# An antibody on the helical face of a hemerythrin-like protein

The surface this antibody covers is a broad, largely helical face of a hemerythrin-like metal-binding protein from Thermoanaerobacter. Glutamates and lysines lie across it, interspersed with tyrosines and small hydrophobic side chains.

The target sequence: MKWTESLSVGNDYIDEQHKEWIRRINDLLEAYNQKRGKEKVGEAMEFVKEYTVTHFGAEQELMKKYKYPEYEIHKQIHDNFIKEVNELDEKIKKEGPTLTNLMTVNRTLVDWVLNHISKVDKKLGEYIKSQM

The starting Fv: VH: EVQLQQSGTVLARPGASVKMSCKASGYTFTSSYMHWVKQRPGQGLEWIGTINAYLGTASYNQKFKGKAKLTAVTSASTAYMEVSSLTNEDSAVYYCTRQQMLSLPAFDYWGQGTSVTVSS VL: DVLMTQTPLSLPVSLGDQASISCRSSQSLVNQLGFLLLEWYLQKPGQSPKLLIYKASKRFSGVPDRFSGSGSGTDFTLKISRVEAEDLGVYYCFQSLNGFTFGGGTKLEIK

Predicted structure:
């Protein structure tokens, strides 16, 4: 995954957190590509999980500050994704790093995160800008 | 080196207010929360509240709502706590402590504490 | 509203002994991603508290490996395999899942 300005949501606070999120997901993909084994892939996945929940918390705090009308819908999207991340993590822990679960990583993490940033988080960024 | 430098000892009268400071250095102030913790003489630790150093939004232990007020000045990398309507129960050491936003909660660095004594 | 109960209140030891401190929470401390939001702090006499353990079992940077944390859900243990003089002080467990709550403390002291 590569940060490009097309992923900007127009808010530096959110954008800096998205850059770090992308970096951690890339570390997980790199652990697969280098065949670093179950322990190292598991460590990288733990960093992705930790950042995902803390980033969602910080983003939801921002939504509350600005009384974002779509807060509940956006939070539900986050909660659903956390469920999918748990399912993926359990699969990696049980099976180790396989080609099949790498394909799931690309679909569940990479594609979801890029789509969430470019569609859902951009709405939040536009809303915050309109409240300034 | 991360450092949290707190303001000095305060002697105060009942009913007064005190505003203490916690100056941060060695890290990006706006990438963290600043928490405040109370410890009465010979007693344990009690969480007061936290402030988001970027957003300036605070949340409090219900016990301290209306008693403590948390603020931050980002240009000075400084968090403040004001404790109002002082009583003997407010005589304590008050600590500031940092939580980074990029990780799960942990208080990894602490200030040296500010001693407040309320005397009649 | 999470209650944190530490036992014992005071733990007298001889240097070189193993020490074990218990912390029990009134609610599970597992978050939605399976992390245990339980920490241990040490406050030495006249000093600020210092972080020892986070995520129930991870040692903070610079903490000796004679310290270990373990536990699940609601029951947590801090162990010191060989107590040294520098380990004396008050140990606090702390939960950060639902609000923020310290335990009452356990004083580790010489017999």
């Amino acid at each position: 995954m590569k940060w490009t300005e097309s992923l900007s949501v127009g808010n530096d606070y959110i954008d800096e957190q998205h850059k770090e999120w992308i970096r951690r997901i890339n570390d997980l993909l790199e652990a697969y590509n280098q065949k670093r084994g179950k322990e190292k892939v598991g460590e990288a996945m733990e960093f992705v999980k930790e950042y995902t929940v803390t980033h969602f918390g910080a983003e939801q705090e921002l939504m509350k500050k600005y009384k974002y009308p779509e807060y509940e819908i956006h939070k539900q999207i986050h909660d659903n994704f956390i469920k999918e991340v748990n399912e993926l993590d359990e699969k990696i822990k049980k099976e180790g790093p396989t080609l099949t679960n790498l394909m799931t990583v690309n679909r569940t993490l990479v594609d979801w995160v890029l789509n969430h940033i470019s569609k859902v988080d951009k709405k939040l960024g536009e809303y915050i800008k309109s409240q300034m | 080196e991360v450092q949290l430098q707190q303001s000095g000892t305060v002697l105060a009268r009942p009913g007064a207010s005190v505003k203490m400071s916690c100056k941060a250095s060695g890290y990006t102030f706006t990438s963290s929360y600043m928490h405040w913790v109370k410890q009465r003489p010979g007693q344990g630790l009690e969480w007061i509240g936290t402030i988001n150093a970027y957003l300036g939004t605070a949340s409090y232990n219900q016990k301290f709502k209306g008693k403590a007020k948390l603020t931050a000045v980002t240009s000075a990398s400084t968090a403040y706590m004001e404790v109002s309507s002082l009583t003997n129960e407010d005589s304590a050491v008050y600590y500031c402590t940092r939580q980074q936003m990029l990780s799960l909660p942990a208080f990894d660095y602490w200030g040296q504490g500010t001693s407040v004594t309320v005397s009649s | 509203d999470v209650l944190m109960t530490q036992t014992p209140l005071s733990l007298p030891v001889s240097l070189g002994d193993q020490a074990s401190i218990s912390c029990r929470s009134s609610q599970s401390l597992v978050n939605q991603l399976g992390f245990l939001l339980l920490e241990w702090y040490l406050q030495k006499p006249g000093q600020s508290p210092k972080l020892l353990i986070y995520k129930a079992s991870k040692r903070f940077s610079g903490v000796p490996d004679r310290f270990s944390g373990s536990g699940s859900g609601t029951d947590f243990t801090l162990k010191i395999s060989r107590v040294e003089a520098e380990d004396l002080g008050v140990y606090y467990c702390f939960q950060s899942l639902n609000g923020f709550t310290f335990g009452g403390g356990t004083k580790l002291e010489i017999k």

Residues are numbered sequentially along each chain, without an antibody numbering scheme. Every structure and effect on binding here comes from computation, not experiment.

At the outset, VH CDR-H2 meets target Tyr13, Glu61, Leu62 and Lys65, while CDR-H3 reaches Tyr13, Glu50 and Tyr51. VL covers the neighboring patch, from target Glu46 and Lys49 across to Asn86. Each candidate is compared with the parent sequence, meaning the best design so far.

## CDR-H3 and the middle of the site

VH M101F + L104F may render the binder far less potent than the parent sequence. In the parent, VH Met101 rests against target Tyr13, and VH Leu104 lies along target Glu50, making a backbone hydrogen bond. The candidate cannot be placed reliably, so its contacts are unknown. Two rigid rings may be too much for this loop.

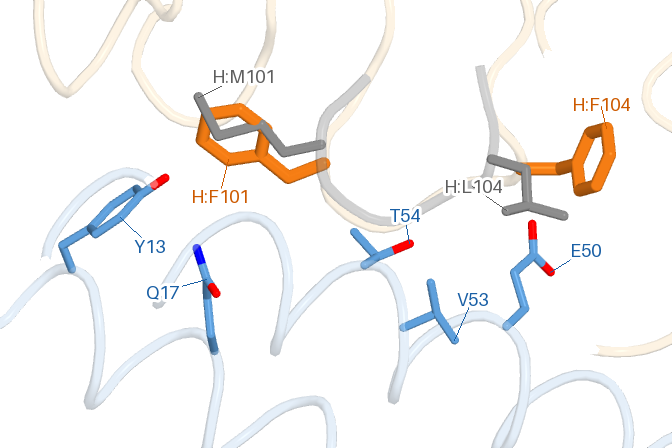
VH M101F + L104F near target Tyr13, Glu50 and Thr54, with old side chains in gray, new ones in orange and target residues in blue. Only one of the repeated predictions is pictured each time, with dashes for its possible hydrogen bonds; a bond that most other predictions lack is treated as absent in the text.

The predicted effect of VH M101N + L102Y on binding is detrimental. VH Tyr102 keeps leucine's contact with target Tyr51 and adds a backbone hydrogen bond to Arg24, but the short, polar VH Asn101 only grazes target Tyr13 and Thr54. VL also loses contacts with target Val53 and Val85. The new bond apparently cannot repay the lost packing.

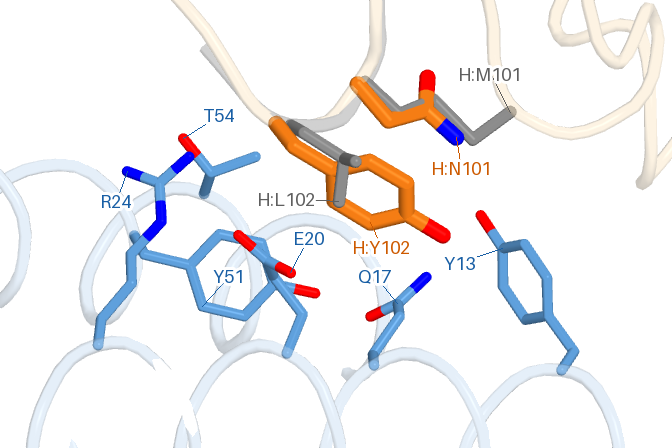
VH M101N + L102Y with target Tyr13, Arg24, Tyr51 and Thr54.

VH M101L + A106Y appears beneficial to predicted binding. VH Leu101 holds on to target Tyr13, adds Ala58 and makes a backbone hydrogen bond with Tyr51. VH Tyr106 hydrogen-bonds to target Glu50, where alanine had no lasting contact.

Nearby, VH Tyr54 gains a hydrogen bond to target Asn11, VH Leu102 trades Tyr51 for Glu16, and VH Leu104 lets go of Glu50. Compact hydrophobic packing and a new hydroxyl could both contribute, and both substitutions enter the parent sequence.

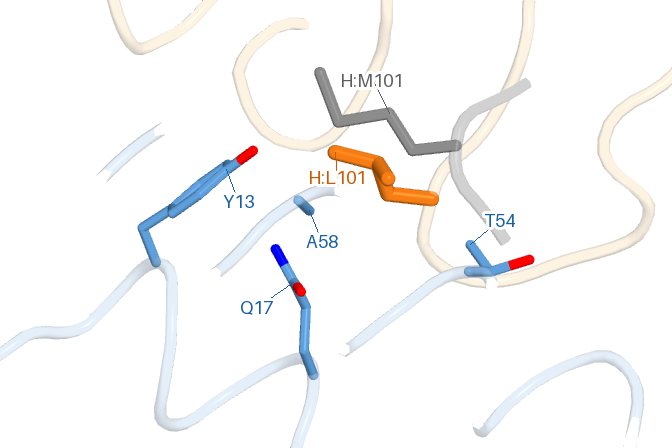
VH M101L with target Tyr13, Gln17, Thr54 and Ala58.

## CDR-L1 and the Lys49 patch

VL Q32N + L33I + L36N may render the binder more potent than its parent. The contacts do not explain why. VL Asn32 keeps the backbone hydrogen bond to target Asn86, and VL Ile33 reproduces leucine's backbone bond to Lys49 and its packing against Lys49 and Val53. VL position 36 has no persistent contact in either form. All three substitutions carry forward.

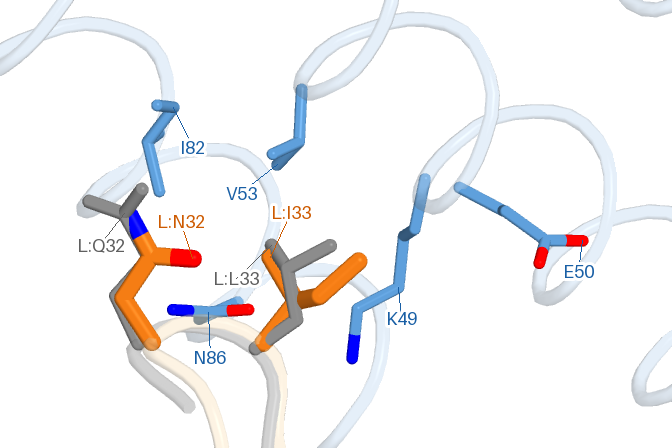
VL Q32N + L33I with target Lys49, Val53, Ile82 and Asn86.

## Around Tyr13 and Glu16

For VH S31Y + F107G, the computed effect on binding is unfavorable. VH Tyr31 reaches target Glu16, which serine did not, while VH position 107 stays off the target. VH Leu101 gains target Gln17 and VH Leu102 gains Glu20, but at target Glu61, VH Asn52 loses its packing and VH Thr57 its hydrogen bond. With gains and losses both present, the cause is unclear.

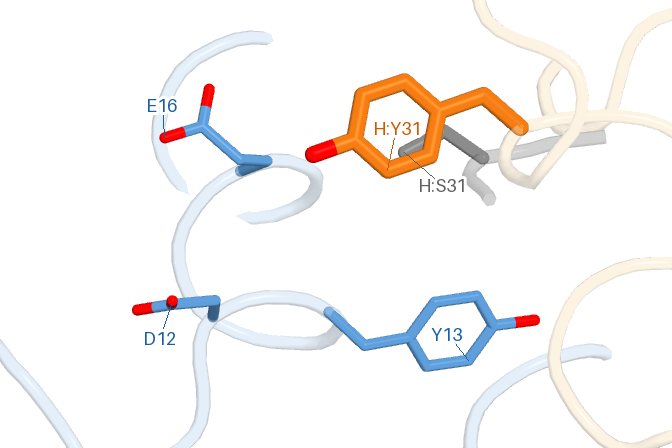
VH S31Y with target Asp12, Tyr13 and Glu16.

VH T30L + L101F + VL N32T looks strongly detrimental to modelled binding. VH Leu30 gives up threonine's faint touch on target Tyr13, while VL Thr32 preserves the backbone bond to Asn86. VH Phe101 still meets target Tyr13 but loses Ala58 and the bond to Tyr51, and VH Leu102 slips off Gln17. Phenylalanine at VH 101 has now featured in two large drops, suggesting a poor fit, though it never appears alone.

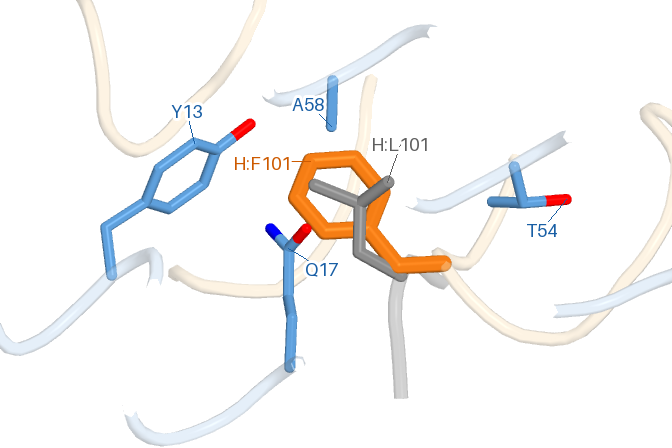
VH L101F with target Tyr13, Gln17, Thr54 and Ala58.

VH T57H + L102I may leave the binder less potent than the parent sequence. VH Ile102 touches target Glu16 and Gln17 just as leucine does. VH His57 keeps threonine's hydrogen bond to target Glu61 but no longer lies against Lys65. That loss is the visible difference, although isoleucine's branching close to the backbone could also matter.

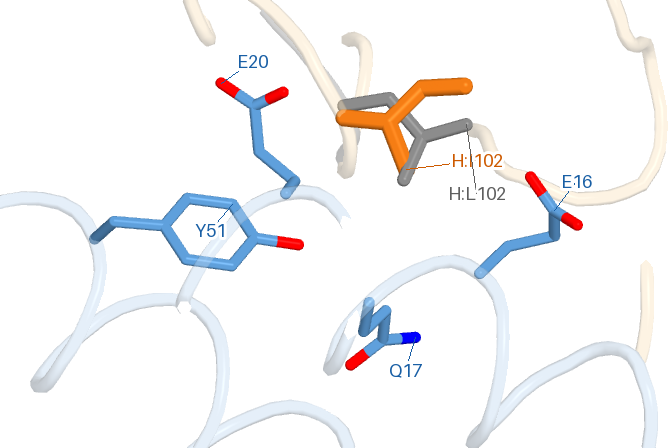
VH L102I with target Glu16, Gln17, Glu20 and Tyr51.

## The Glu61 and Glu46 flanks

The expected effect of VH L55Y + T57V on binding is severely detrimental. In the parent, VH Leu55 nestles against target Glu61, Leu62 and Lys65, with a backbone hydrogen bond to Lys65. Tyrosine keeps only Leu62 of these, reaching instead to Tyr13 and hydrogen-bonding to Asn11.

VH Val57 still touches target Lys65 but lacks the hydroxyl that bonded to Glu61, and VH Asn52 loses its packing there too. The loop's hold on this helix seems to loosen in several places at once.

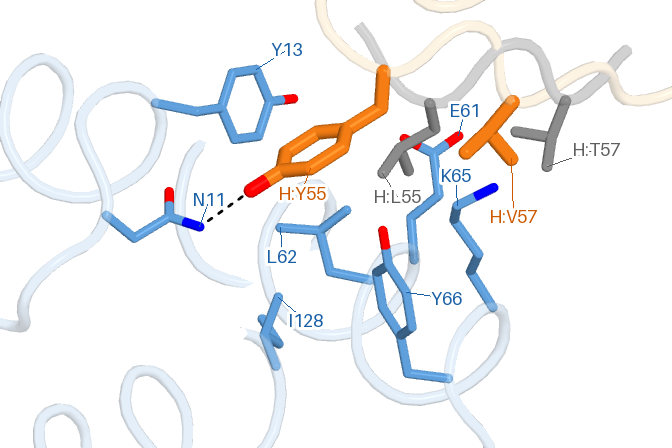
VH L55Y + T57V with target Asn11, Tyr13, Glu61, Leu62 and Lys65.

VH L101Y + L102N + VL F35K appears detrimental to computed binding. VH Tyr101 keeps target Tyr13, loses Ala58 and switches its backbone bond from Tyr51 to Thr54. VH Asn102 exchanges packing against target Glu16 and Gln17 for a backbone bond to Arg24.

VL Lys35 forms a salt bridge with target Glu46, replacing phenylalanine's contact with Glu46 and Glu50, while VL Asn32 and Ile33 pick up Ile82 and Glu50, respectively. An exposed salt bridge competes with water, and may be poor compensation for lost hydrophobic surface.

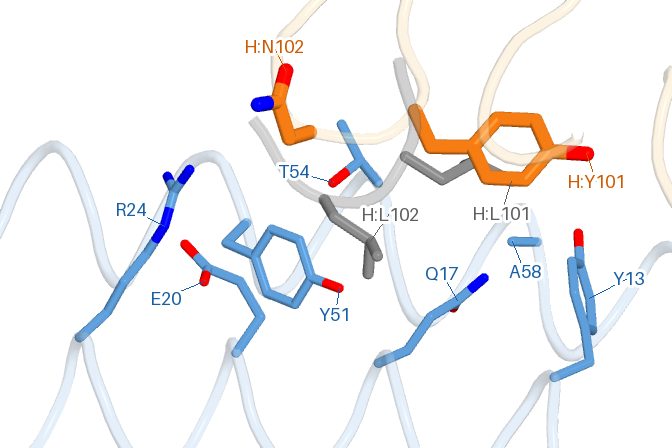
VH L101Y + L102N with target Tyr13, Gln17, Arg24, Tyr51, Thr54 and Ala58.

VH N52R + Y54H may make the binder much less potent than its parent. VH Arg52 forms a salt bridge with target Glu61, replacing asparagine's hydrogen bonds to Tyr13 and Glu61. VH His54 stays against target Tyr13 but drops the bond to Asn11. VH Tyr33 also loses its packing against Glu61, and VH Thr57 its hydrogen bond, so the long arginine may be displacing its neighbors.

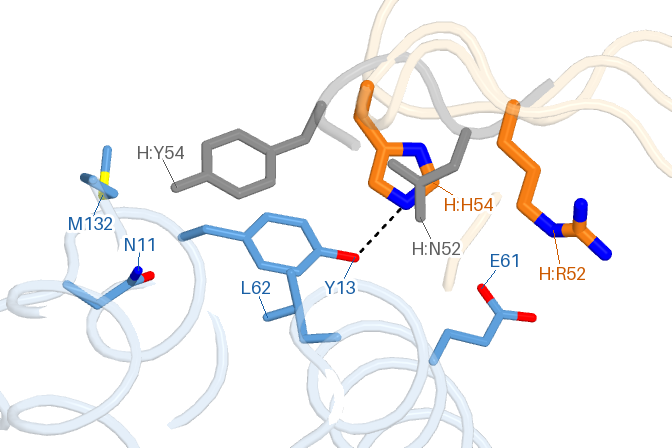
VH N52R + Y54H with target Asn11, Tyr13, Glu61 and Leu62.

## The base of CDR-H3

The modelled effect of VH P105V + F107G on binding is favorable. Valine, like proline, only brushes target Glu50, and VH position 107 remains out of contact. The changes lie elsewhere: VH Leu101 gains target Gln17, and VH Leu102 gains Glu20 and Thr54. VH Asn52 loses its packing against target Glu61, and VH Thr57 its hydrogen bond.

Removing proline and introducing glycine plausibly lets the loop settle differently. However, F107G brought much the same contact changes alongside S31Y, with the opposite outcome, so its partner matters and these contacts are not the whole explanation. Both substitutions join the parent sequence.

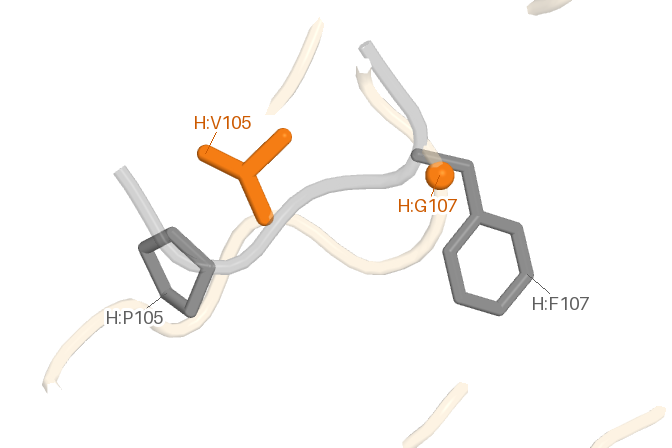
VH P105V + F107G with the old binder overlaid on the new pose and no target residue near enough to draw.

## The loop tips

VH Y54L + L55K + T57Y appears highly detrimental to predicted binding. In the parent, VH Tyr54 meets target Tyr13, VH Leu55 spans Tyr13, Glu61, Leu62 and Lys65, and VH Thr57 touches Lys65. No dependable binding arrangement emerges for the candidate. Putting a positive charge into a nonpolar contact beside target Lys65 is one plausible problem.

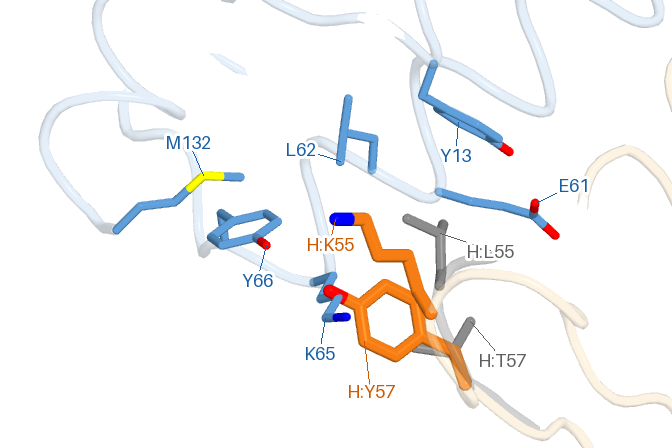
VH L55K + T57Y overlaid on the parent's pose, with target Tyr13, Glu61, Leu62 and Lys65.

VH L55I + L102K + VL I33F may render the binder far less potent than the parent sequence. VH Ile55 retains leucine's contacts. VL Phe33 spreads onto target Thr52, Val85 and Asn86 but loses the backbone bond to Lys49.

VH Lys102 gives up leucine's packing against target Gln17, Glu20, Tyr51, Thr54 and His55 for a backbone bond to Arg24. VH Leu101 gains a backbone bond to target Thr54 but leaves Gln17, and VH Leu104 leaves Thr54. The lost central packing is a likely contributor.

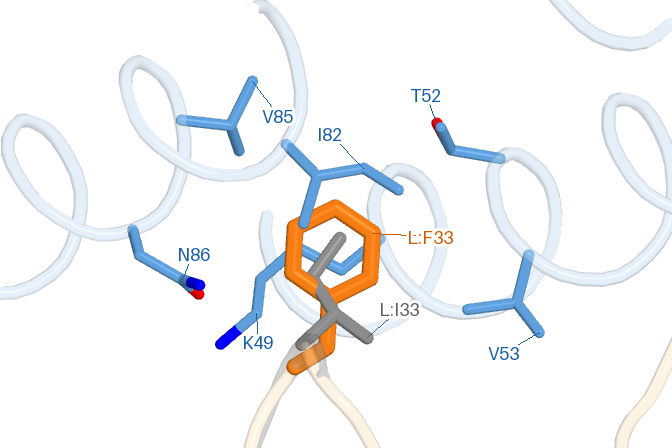
VL I33F with target Lys49, Thr52, Val53, Ile82, Val85 and Asn86.

The predicted effect of VH Y54N + L102A on binding is sharply detrimental. VH Asn54 still touches target Tyr13, but VH Ala102 keeps only Tyr51 from leucine's broad patch. VH Leu55 also loses its packing against target Lys65, and VL loses contacts with Ile82 and Lys49. A methyl group probably fills too little of the space leucine occupied.

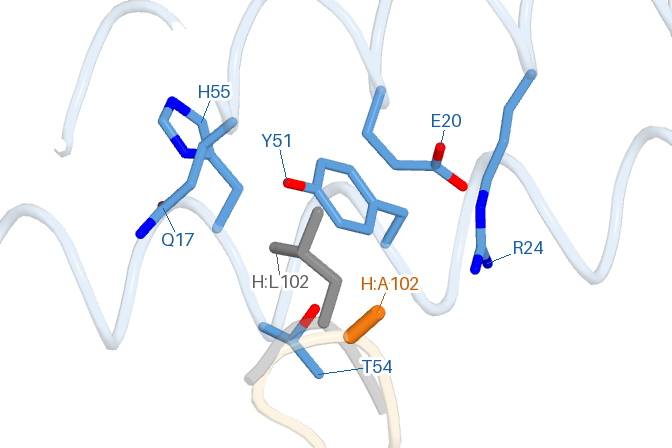
VH L102A with target Gln17, Glu20, Tyr51, Thr54 and His55.

VH Y54P + S103A appears inconsequential for computed binding, and the parent sequence stays. VH Pro54 maintains contact with target Tyr13, and VH Ala103, like serine, skims Glu50 and Thr54. VH Leu102 gains a backbone bond to target Thr54, while VH Leu101 loses Tyr13 and Gln17. An aromatic ring at VH 54 thus seems dispensable, at least in this pairing.

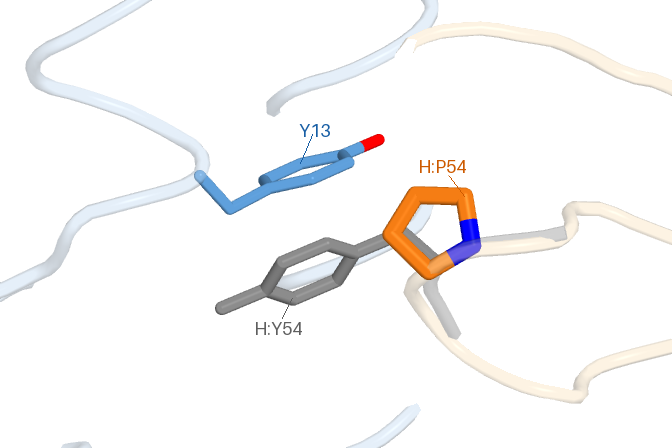
VH Y54P beside target Tyr13.

## The whole interface

The best design carries VH M101L + P105V + A106Y + F107G and VL Q32N + L33I + L36N. Its modelled interface is confident, and its predicted binding is far better than the starting design's.

Its sequence: VH: EVQLQQSGTVLARPGASVKMSCKASGYTFTSSYMHWVKQRPGQGLEWIGTINAYLGTASYNQKFKGKAKLTAVTSASTAYMEVSSLTNEDSAVYYCTRQQLLSLVYGDYWGQGTSVTVSS VL: DVLMTQTPLSLPVSLGDQASISCRSSQSLVNNIGFNLLEWYLQKPGQSPKLLIYKASKRFSGVPDRFSGSGSGTDFTLKISRVEAEDLGVYYCFQSLNGFTFGGGTKLEIK

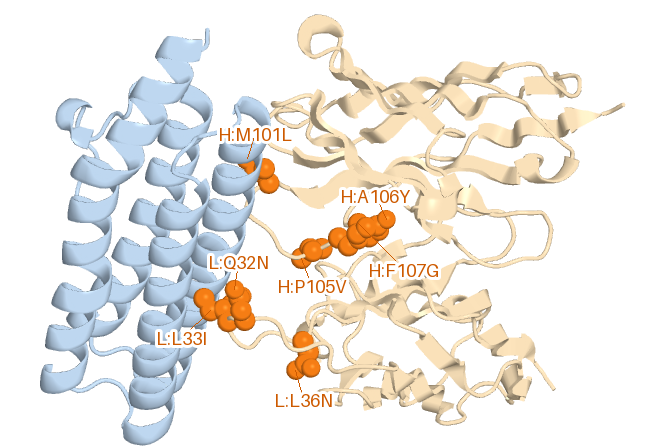
The final complex, with the target in pale blue, the binder in pale orange and side chains that differ from the start as orange spheres.

The predictions favor medium-sized hydrophobic side chains at the center of this site: VH Leu101 against target Tyr13, Gln17 and Ala58, VH Leu102 across the patch around Tyr51, and VH Leu104 along Glu50 and Thr54. Behind them, they favor Val105, Tyr106 and Gly107, although Tyr106's hydrogen bond does not persist in the final model.

On one flank, they favor VH Leu55 against target Leu62 and Lys65, a small Thr57 beside it, and neutral hydrogen-bond donors, VH Tyr33 and Asn52, at target Glu61. On the other, VL Asn32 and Ile33 supply backbone bonds to target Asn86 and Lys49, VL Phe35 covers Glu46, Lys49 and Glu50, and VL Lys55 pairs with Glu50.

Because substitutions always arrive in groups, the cautions are inferences. The predictions argue against aromatic rings at VH 101, replacing leucine at VH 55 or 102, and giving up established packing for a new salt bridge merely because the target offers a glutamate.